# Substitutions in a nanobody designed against a Tissierellia DUF4298 domain-containing protein

Target sequence: MSDARERMEKAKETYAEVVKDNEQLRTTVSFLREAAARLEPLAQYYFEEWLEDLTDLEETEYENEIMNEDAIYTEIADQYELMKQILLIAAKYINDERSY

Starting nanobody, numbered sequentially like the target: EVQLVESGGGLVQPGGSLRLSCAASGRIDGTRLVGWFRQAPGKGRELVASIFTLNDRTYYPDSVEGRFTISRDNAKRMVYLQMNSLRAEDTAVYYCAAVIRDSSGRASLYWGQGTQVTVSS

Backbone model:
């Protein structure tokens, strides 16, 4: 009798934590979409215009932090790697957790 | 020291084809972005193709879209520009340029010496 109460009270604590986690997960889904959308015009600039602009500007006195050859690349590559990690986490969750 | 060397330029008739090659040598840790540029006498330098090495996404300006194709062979450290349906206005010196991370861990922009392409009857 008292063991059942103790077990359910402990489960309720975990339940409350899971409710908060699900609220955060809904926010995270929106953020992933927004972050990808913000990166896309920067990536497009890098593919289509950046190299030409860099070559035109490097012989001038103009300075900009994104003239650093790794600046834009690093952010594109980092987001790509993070998205792969997120994909693997989600795929494992769906496959592993559902087999219970 | 990283070096880029172009080859494959020459004289070709209008409507003809040429394949340019860009060979990279030296201690290379990774290649980020590769572009082909051209410069005609009295004109500015113009990007005609680029390739992003993470996912091989390519870009071409309208002036060459559908006629030029950039590709790479990472194992051979080669980047190619296939030029088809060549026109007199394609006459220029063609350069490869690449953002390359060398063994020091820093990326820098490298240029080849250029190869002349002349389209004339």
């Amino acid at each position: 009798m008292s063991d059942a109460r103790e077990r359910m009270e402990k489960a309720k604590e975990t339940y409350a934590e899971v409710v908060k986690d699900n609220e955060q997960l809904r926010t995270t889904v929106s953020f992933l979409r927004e972050a990808a959308a913000r990166l896309e015009p920067l990536a497009q600039y890098y593919f289509e215009e950046w190299l030409e602009d860099l070559t035109d500007l490097e012989e001038t006195e103009y300075e900009n932090e994104i003239m650093n050859e790794d600046a834009i690349y690093t952010e594109i590559a980092d987001q790509y790697e993070l998205m792969k990690q997120i994909l693997l986490i989600a795929a494992k969750y769906i496959n592993d957790e559902r087999s219970y | 020291e990283v070096q880029l060397v172009e080859s494959g330029g020459g004289l070709v008739q209008p409507g003809g084809s040429l394949r340019l090659s860009c060979a990279a040598s030296g201690r290379i840790d990774g290649t980020r972005l590769v572009g082909w540029f051209r410069q005609a006498p009295g004109k500015g330098r113009e990007l005609v193709a680029s390739i992003f090495t993470l996912n091989d996404r390519t870009y071409y300006p309208d002036s060459v879209e559908g006629r030029f194709t950039i590709s790479r062979d990472n194992a051979k450290r080669m980047v190619y520009l296939q030029m088809n349906s060549l026109r007199a206005e394609d006459t220029a010196v063609y350069y490869c340029a690449a953002v390359i991370r060398d063994s020091s861990g820093r990326a820098s922009l490298y240029w080849g010496q250029g190869t002349q392409v002349t389209v004339s009857s």

Structures and binding outcomes alike came from computation, and nothing was measured.

## Tyr59 to Asn and Val99 to Lys

This nanobody mutant was expected to reduce affinity and could not be placed reliably. Tyr59 in CDR2 had rested on target Glu48, and Val99 in CDR3 on target Trp50 and Glu69. The more polar replacements may have suited this packing poorly.

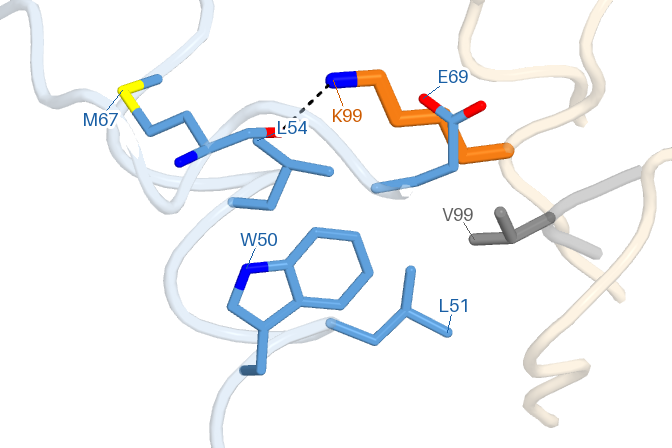
Val99 to Lys near target Trp50, Leu51 and Glu69, with the old side chain gray, the new orange and target residues blue. Throughout, dashed lines are the polar contacts of just the one model drawn; some don't hold up in repeat predictions, and the text doesn't count them.

## Val99 to Ile and Arg101 to Lys

Predicted affinity was essentially unchanged, and neither substitution was kept. The longer Ile99 retained valine's contacts and also reached target Leu51. In CDR3, Arg101 had only grazed target Asp70, and lysine found no stable partner.

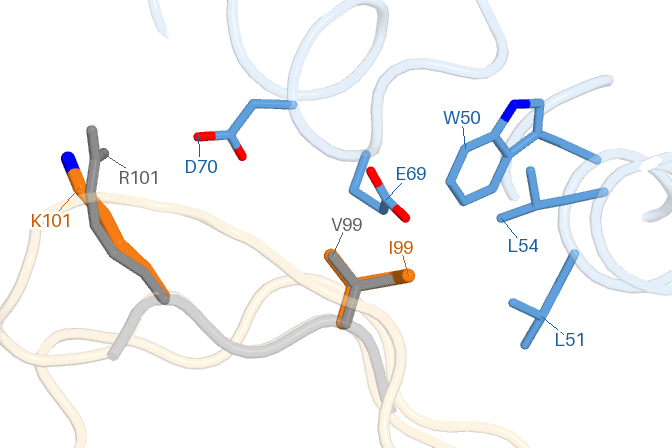
Val99 to Ile and Arg101 to Lys near target Trp50, Leu51, Glu69 and Asp70.

## Gly35 to Phe, Tyr59 to Trp, Val99 to Glu and Leu109 to Met

The modelled interface deteriorated, leaving no dependable pose. Gly35 in CDR1 had skimmed target Leu51, against which Leu109 in CDR3 packed. Added bulk there, or charge repulsion between the new Glu99 and target Glu69, could have been responsible.

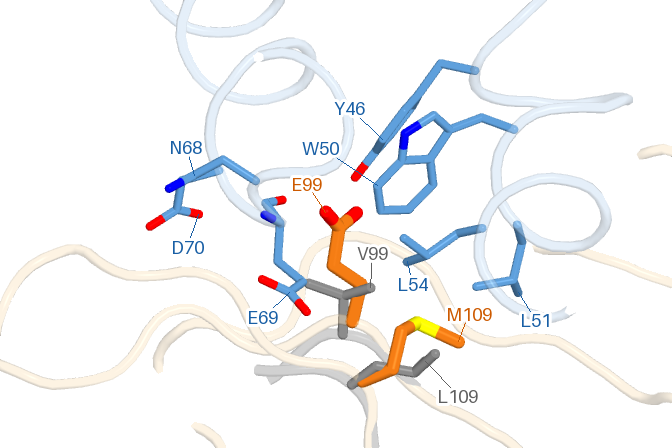
Leu109 to Met and Val99 to Glu, overlaid on the earlier pose, near target Trp50, Leu51 and Glu69.

## Leu33 to Ile and Leu109 to Glu

Lower affinity was predicted, and the binding mode became uncertain. Leu33 in CDR1 had lain against target Tyr46, Trp50 and Leu51. Different branching at this position, or a charge at 109, may have disturbed the hydrophobic patch.

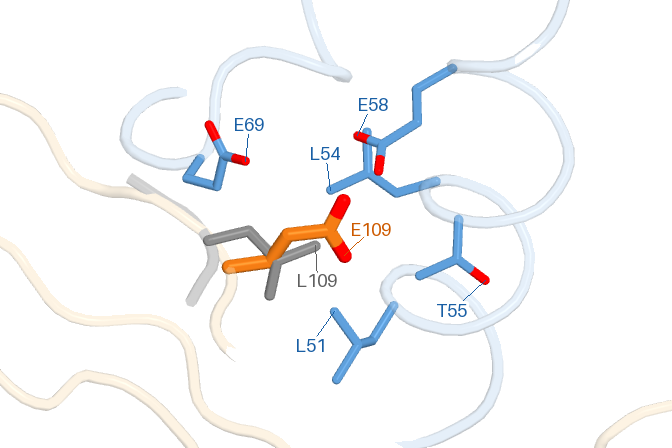
Leu109 to Glu near target Leu51, Thr55 and Glu58.

## Arg32 to Ser, Gly35 to Thr, Phe52 to Val and Leu109 to Met

These substitutions were expected to reduce affinity and gave no credible complex. Arg32 in CDR1 had formed a salt bridge with target Asp70 and leaned on Tyr73, while Phe52 in CDR2 contacted target Tyr46, Phe47, Tyr73 and Ile76. Shortening both probably sacrificed packing.

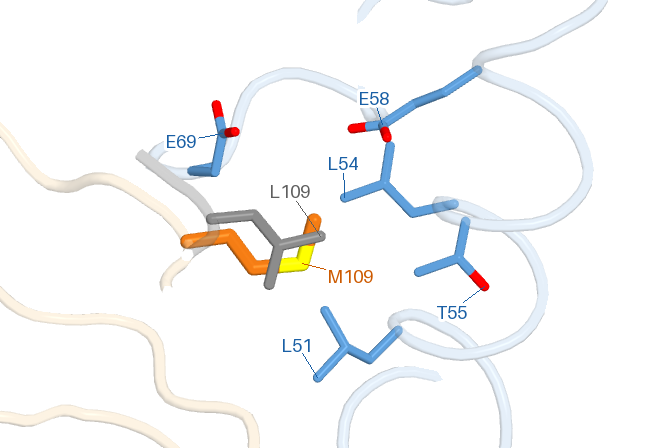
Leu109 to Met near target Leu51, Leu54 and Thr55.

## Gly35 to Arg, Ser50 to Phe, Arg57 to Pro and Ser108 to Met

The modelled interface deteriorated, and docking was unreliable. In CDR2, Ser50 had hydrogen-bonded to the target's Phe47 backbone, while Arg57 lay on that residue and paired with target Glu40. Phenylalanine and proline could make neither side-chain bond, although the other substitutions may also have mattered.

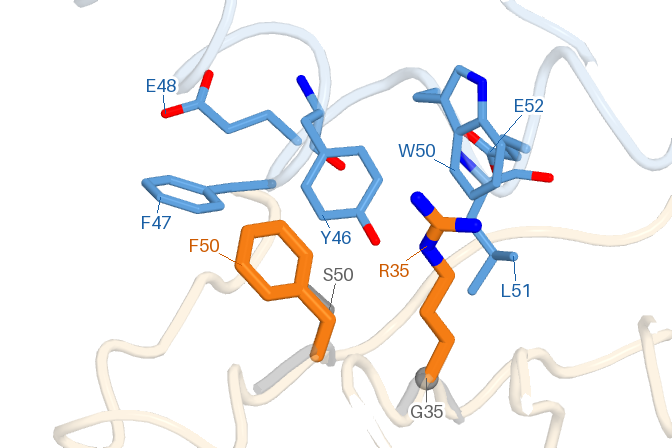
Gly35 to Arg and Ser50 to Phe, overlaid on the earlier pose, near target Phe47 and Leu51.

## Arg32 to Leu and Ser108 to Lys

The modelled interface held level, and the starting design was retained. Leu32 lost the salt bridge but still packed on target Tyr73, suggesting that the charge was dispensable. Lys108 in CDR3, like serine, only brushed target Glu69, and nanobody Tyr59 gained contact with target Phe47.

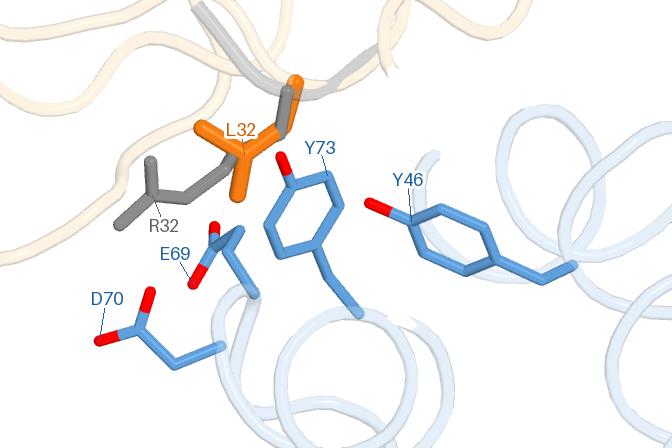
Arg32 to Leu near target Asp70 and Tyr73.

## Arg32 to Tyr

This substitution was expected to enhance affinity greatly, and the mutant became the best design so far. Tyrosine replaced the salt bridge with a hydrogen bond to target Asp70 and packed against both Asp70 and Tyr73. A ring bearing a hydroxyl apparently suited these neighboring acidic and aromatic residues. Elsewhere, nanobody Leu33 and Tyr59 gained contact with target Phe47, and Ala107 in CDR3 formed a backbone hydrogen bond with Asp70.

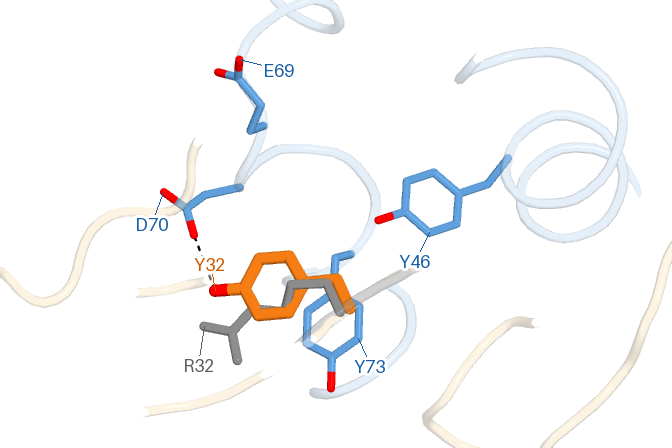
Arg32 to Tyr near target Asp70 and Tyr73.

## Tyr59 to Phe

Expected affinity stayed about the same, so tyrosine remained. Either ring packed against target Phe47 and Glu48, suggesting that the hydroxyl contributed little.

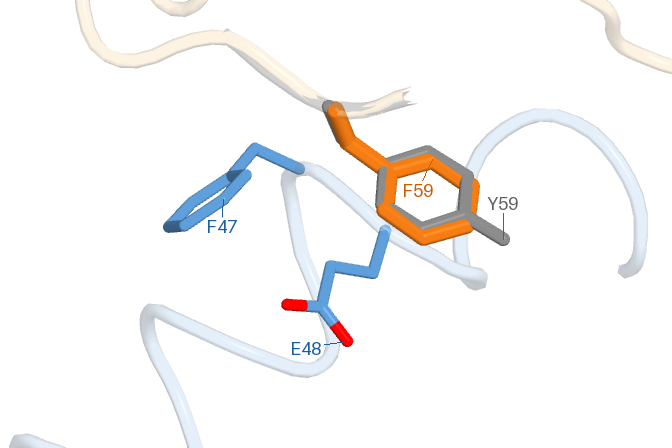
Tyr59 to Phe near target Phe47 and Glu48.

## Val99 to Phe and Leu109 to Asp

The modelled interface deteriorated sharply, with no trustworthy pose. Phenylalanine may have been too large for valine's place against target Trp50 and Glu69, while aspartate put a charge where leucine had met target Leu51.

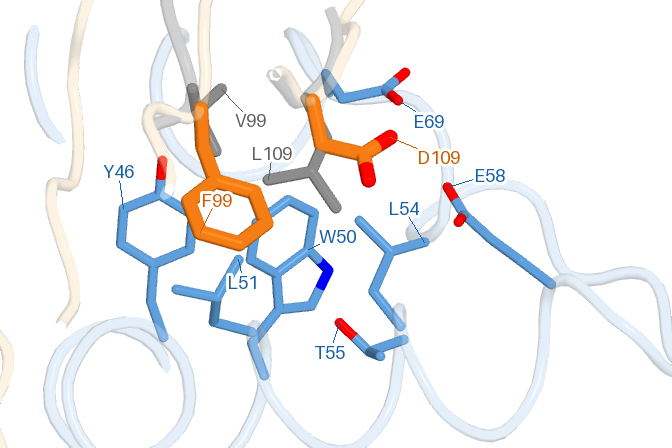
Leu109 to Asp and Val99 to Phe, overlaid on the earlier pose, near target Trp50, Leu51 and Glu69.

## Ser50 to Phe

Alone, this substitution was expected to reduce affinity severely, and the nanobody lacked a settled position. It removed the hydroxyl that had bonded to the target's Phe47 backbone and probably crowded a tight site.

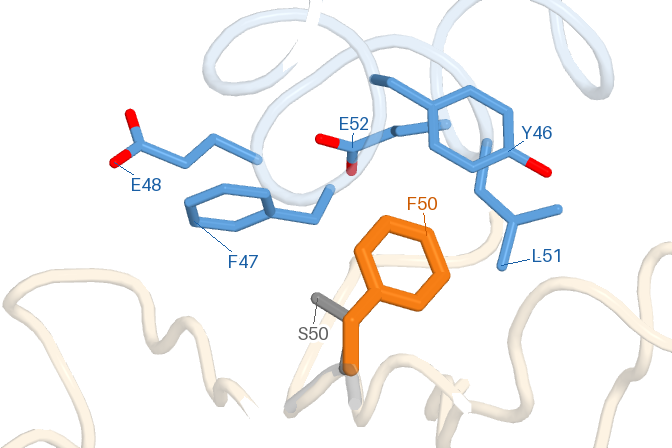
Ser50 to Phe, overlaid on the earlier pose, near target Phe47 and Glu48.

## Tyr32 to Ala, Phe52 to Tyr, Arg57 to Gly and Tyr59 to His

Predicted affinity fell steeply, and no convincing complex emerged. Alanine and glycine deleted side chains that had bonded to target Asp70 and Glu40, respectively, while Tyr52 brought a hydroxyl to a largely hydrophobic site. Their effects could not be separated.

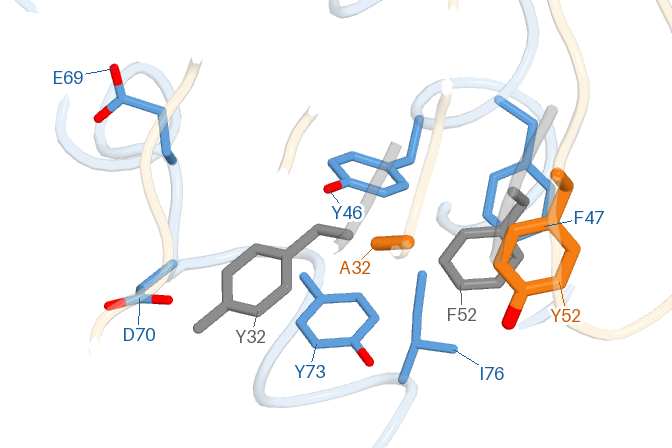
Phe52 to Tyr and Tyr32 to Ala near target Phe47, Asp70, Tyr73 and Ile76.

## Leu54 to Val

The modelled interface deteriorated. Nanobody Leu54 in CDR2 had covered target Ile76, Ala77 and Tyr80, whereas valine touched Tyr73 and Tyr80, suggesting that it was too short to span this helical surface. Nanobody Leu33 also lost target Phe47, although Leu109 gained the target's own Leu54.

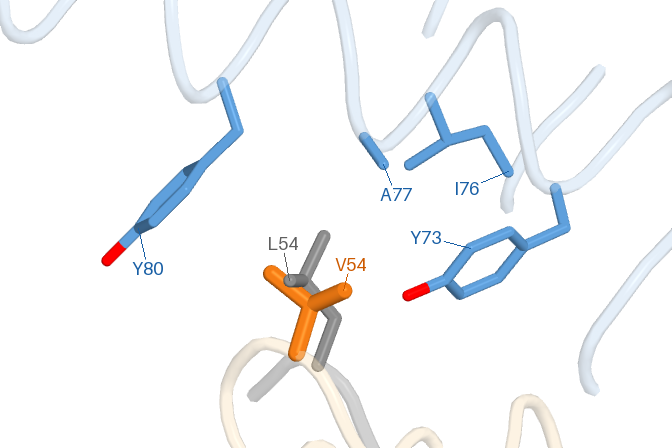
Leu54 to Val near target Tyr73, Ile76, Ala77 and Tyr80.

## Tyr32 to Phe, Leu33 to Met, Val99 to Asn and Ala107 to His

A large loss of affinity was predicted, without a reliable pose. Phe32 lacked the hydroxyl for bonding to target Asp70, and Asn99 placed a polar group where valine had met target Trp50. Either could have contributed, as could the reshaped side chains at 33 and 107.

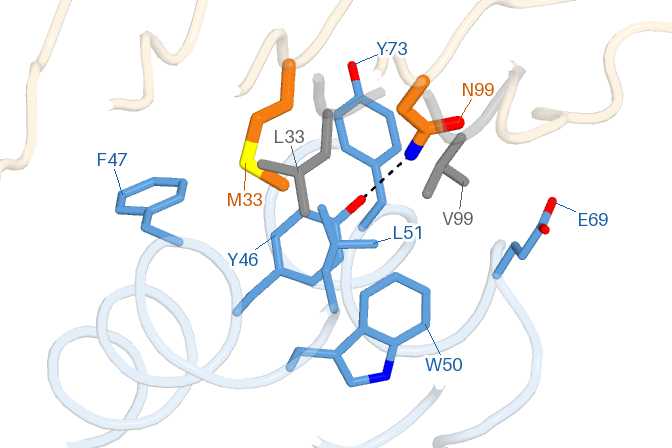
Leu33 to Met and Val99 to Asn near target Tyr46, Trp50 and Leu51.

## Leu54 to Lys, Arg106 to Asn, Ser108 to Lys and Leu109 to Val

The modelled interface deteriorated markedly, and placement was uncertain. Arg106 and Ser108 in CDR3 had made only glancing contacts with target Asp70 and Glu69. Replacing the leucines that packed on target Tyr80 and Leu51 seemed the likelier cause.

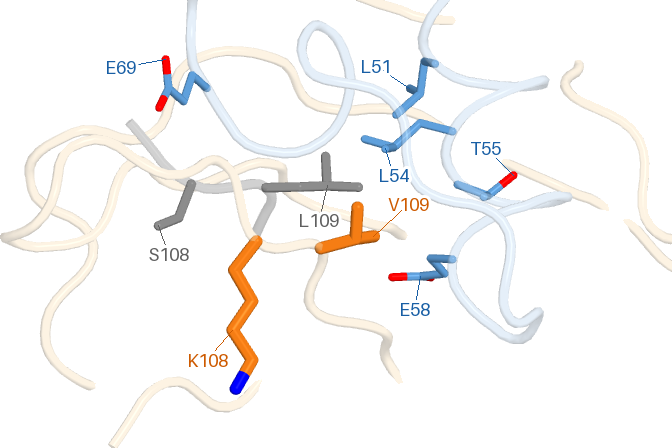
Leu109 to Val and Ser108 to Lys near target Leu51 and Glu69.

## Gly30 to Ile, Tyr32 to Asn, Asp56 to Asn and Ser108 to Lys

This mutant was expected to reduce affinity substantially and yielded no firm pose. Nanobody Gly30 and Asp56 had lacked lasting target contacts, so suspicion fell on losing the Tyr32 ring from target Asp70 and Tyr73, although replacing glycine might also have strained CDR1.

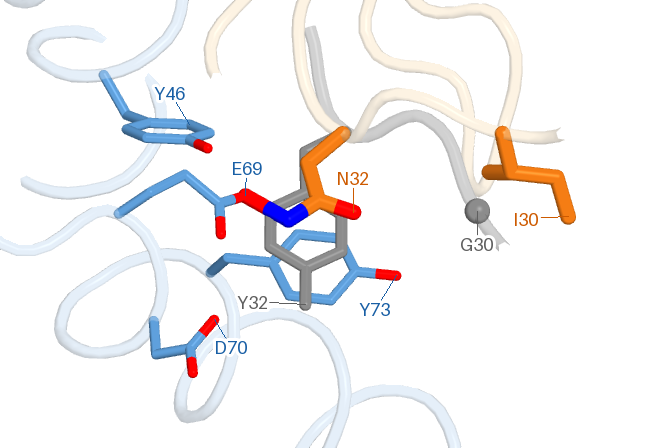
Tyr32 to Asn and Gly30 to Ile near target Asp70 and Tyr73.

## Asp29 to Glu and Ser50 to Thr

The modelled interface improved, and both substitutions were carried forward. Thr50 preserved the hydrogen bond to the target's Phe47 backbone, while neither acid at CDR1 position 29 engaged the target steadily. These contacts did not explain the gain.

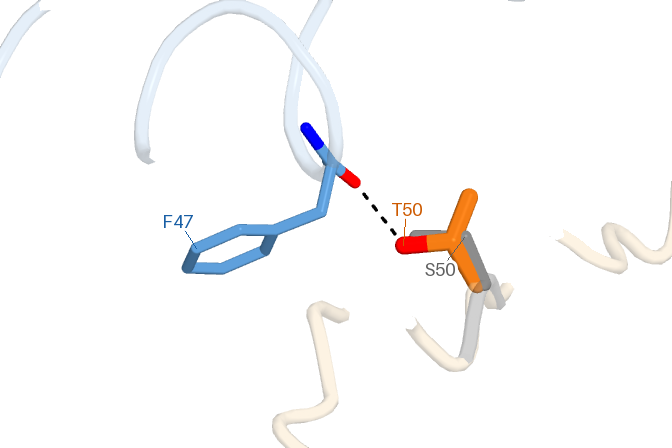
Ser50 to Thr beside target Phe47.

## Tyr32 to Ser, Leu54 to Ile, Val99 to Leu and Leu109 to Lys

Expected affinity dropped far below that of the best design so far, and the pose was unresolved. Serine probably could not replace tyrosine's packing on target Asp70 and Tyr73, and lysine introduced charge where leucine had met target Leu51.

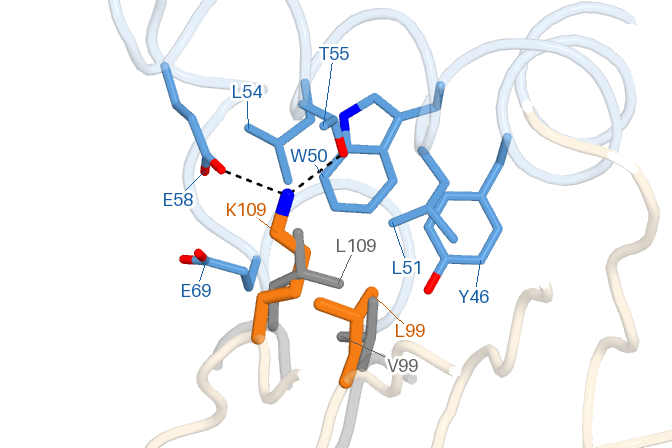
Leu109 to Lys and Val99 to Leu near target Trp50, Leu51 and Glu69.

## Leu54 to Phe, Arg57 to Met, Tyr59 to Phe and Val99 to Ile

Together these substitutions were expected to enhance affinity, and all were kept. Nanobody Leu54 had by then packed only on target Tyr80, whereas phenylalanine also covered Tyr73, Ile76 and Ala77. Met57 stayed on target Phe47 without the Glu40 salt bridge, and Phe59 kept tyrosine's contacts. Ile99 reached target Leu51 as Leu109 lost it. The broader packing of Phe54 was a plausible contributor, but no mutant isolated it.

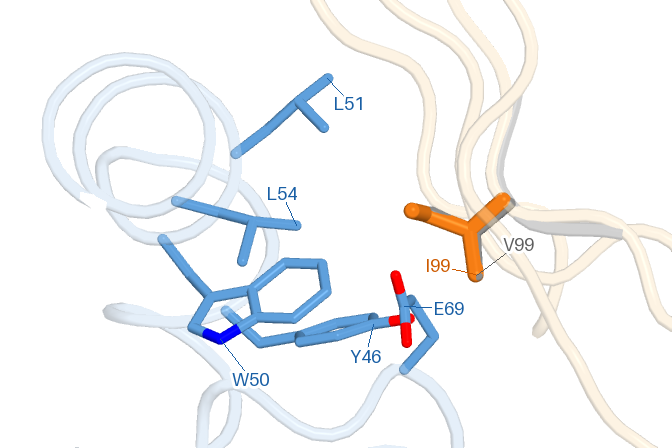
Val99 to Ile near target Trp50, Leu51 and Glu69.

## Final design and target preferences

This last mutant was the best overall, with a moderately confident modelled interface and far higher predicted affinity than the start.

Final nanobody: EVQLVESGGGLVQPGGSLRLSCAASGRIEGTYLVGWFRQAPGKGRELVATIFTFNDMTFYPDSVEGRFTISRDNAKRMVYLQMNSLRAEDTAVYYCAAIIRDSSGRASLYWGQGTQVTVSS

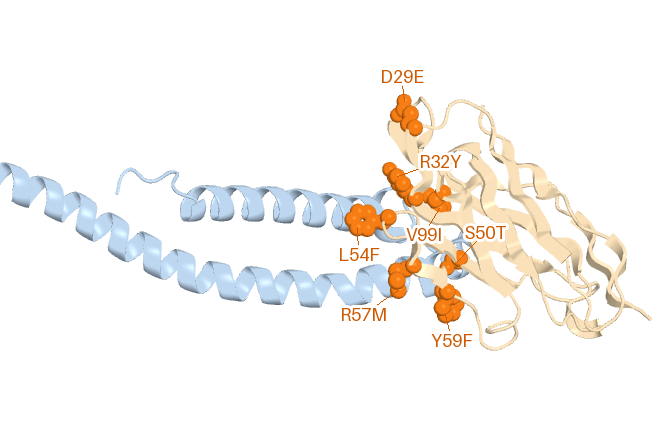
The final complex, with the target pale blue, the nanobody pale orange and substituted side chains as orange spheres.

The predictions favored broad hydrophobic packing on the target's helices, supported by hydrogen bonds. Tyrosine at nanobody position 32, facing target Asp70 and Tyr73, gave the clearest gain. Position 50 suited a small hydroxyl-bearing residue directed at the target's Phe47 backbone.

Nanobody Leu33 and valine or isoleucine at 99 covered the area around target Trp50, while Phe52 and Phe54 spanned target Phe47 through Tyr73 to Tyr80. Methionine at 57 and either tyrosine or phenylalanine at 59 also met target Phe47. Framework Phe37, Leu47 and Trp111, never varied, contacted target Leu51, Glu52 and Thr55 between them, and nanobody Ala107 lay against target Glu69 and Asp70. Neither starting salt bridge was needed.

The predictions disfavored a bulky ring at nanobody position 50 and shortening to valine at 54. Small residues at 32, polar residues at 99 and charges at 109 also accompanied losses, but only in combination with other substitutions.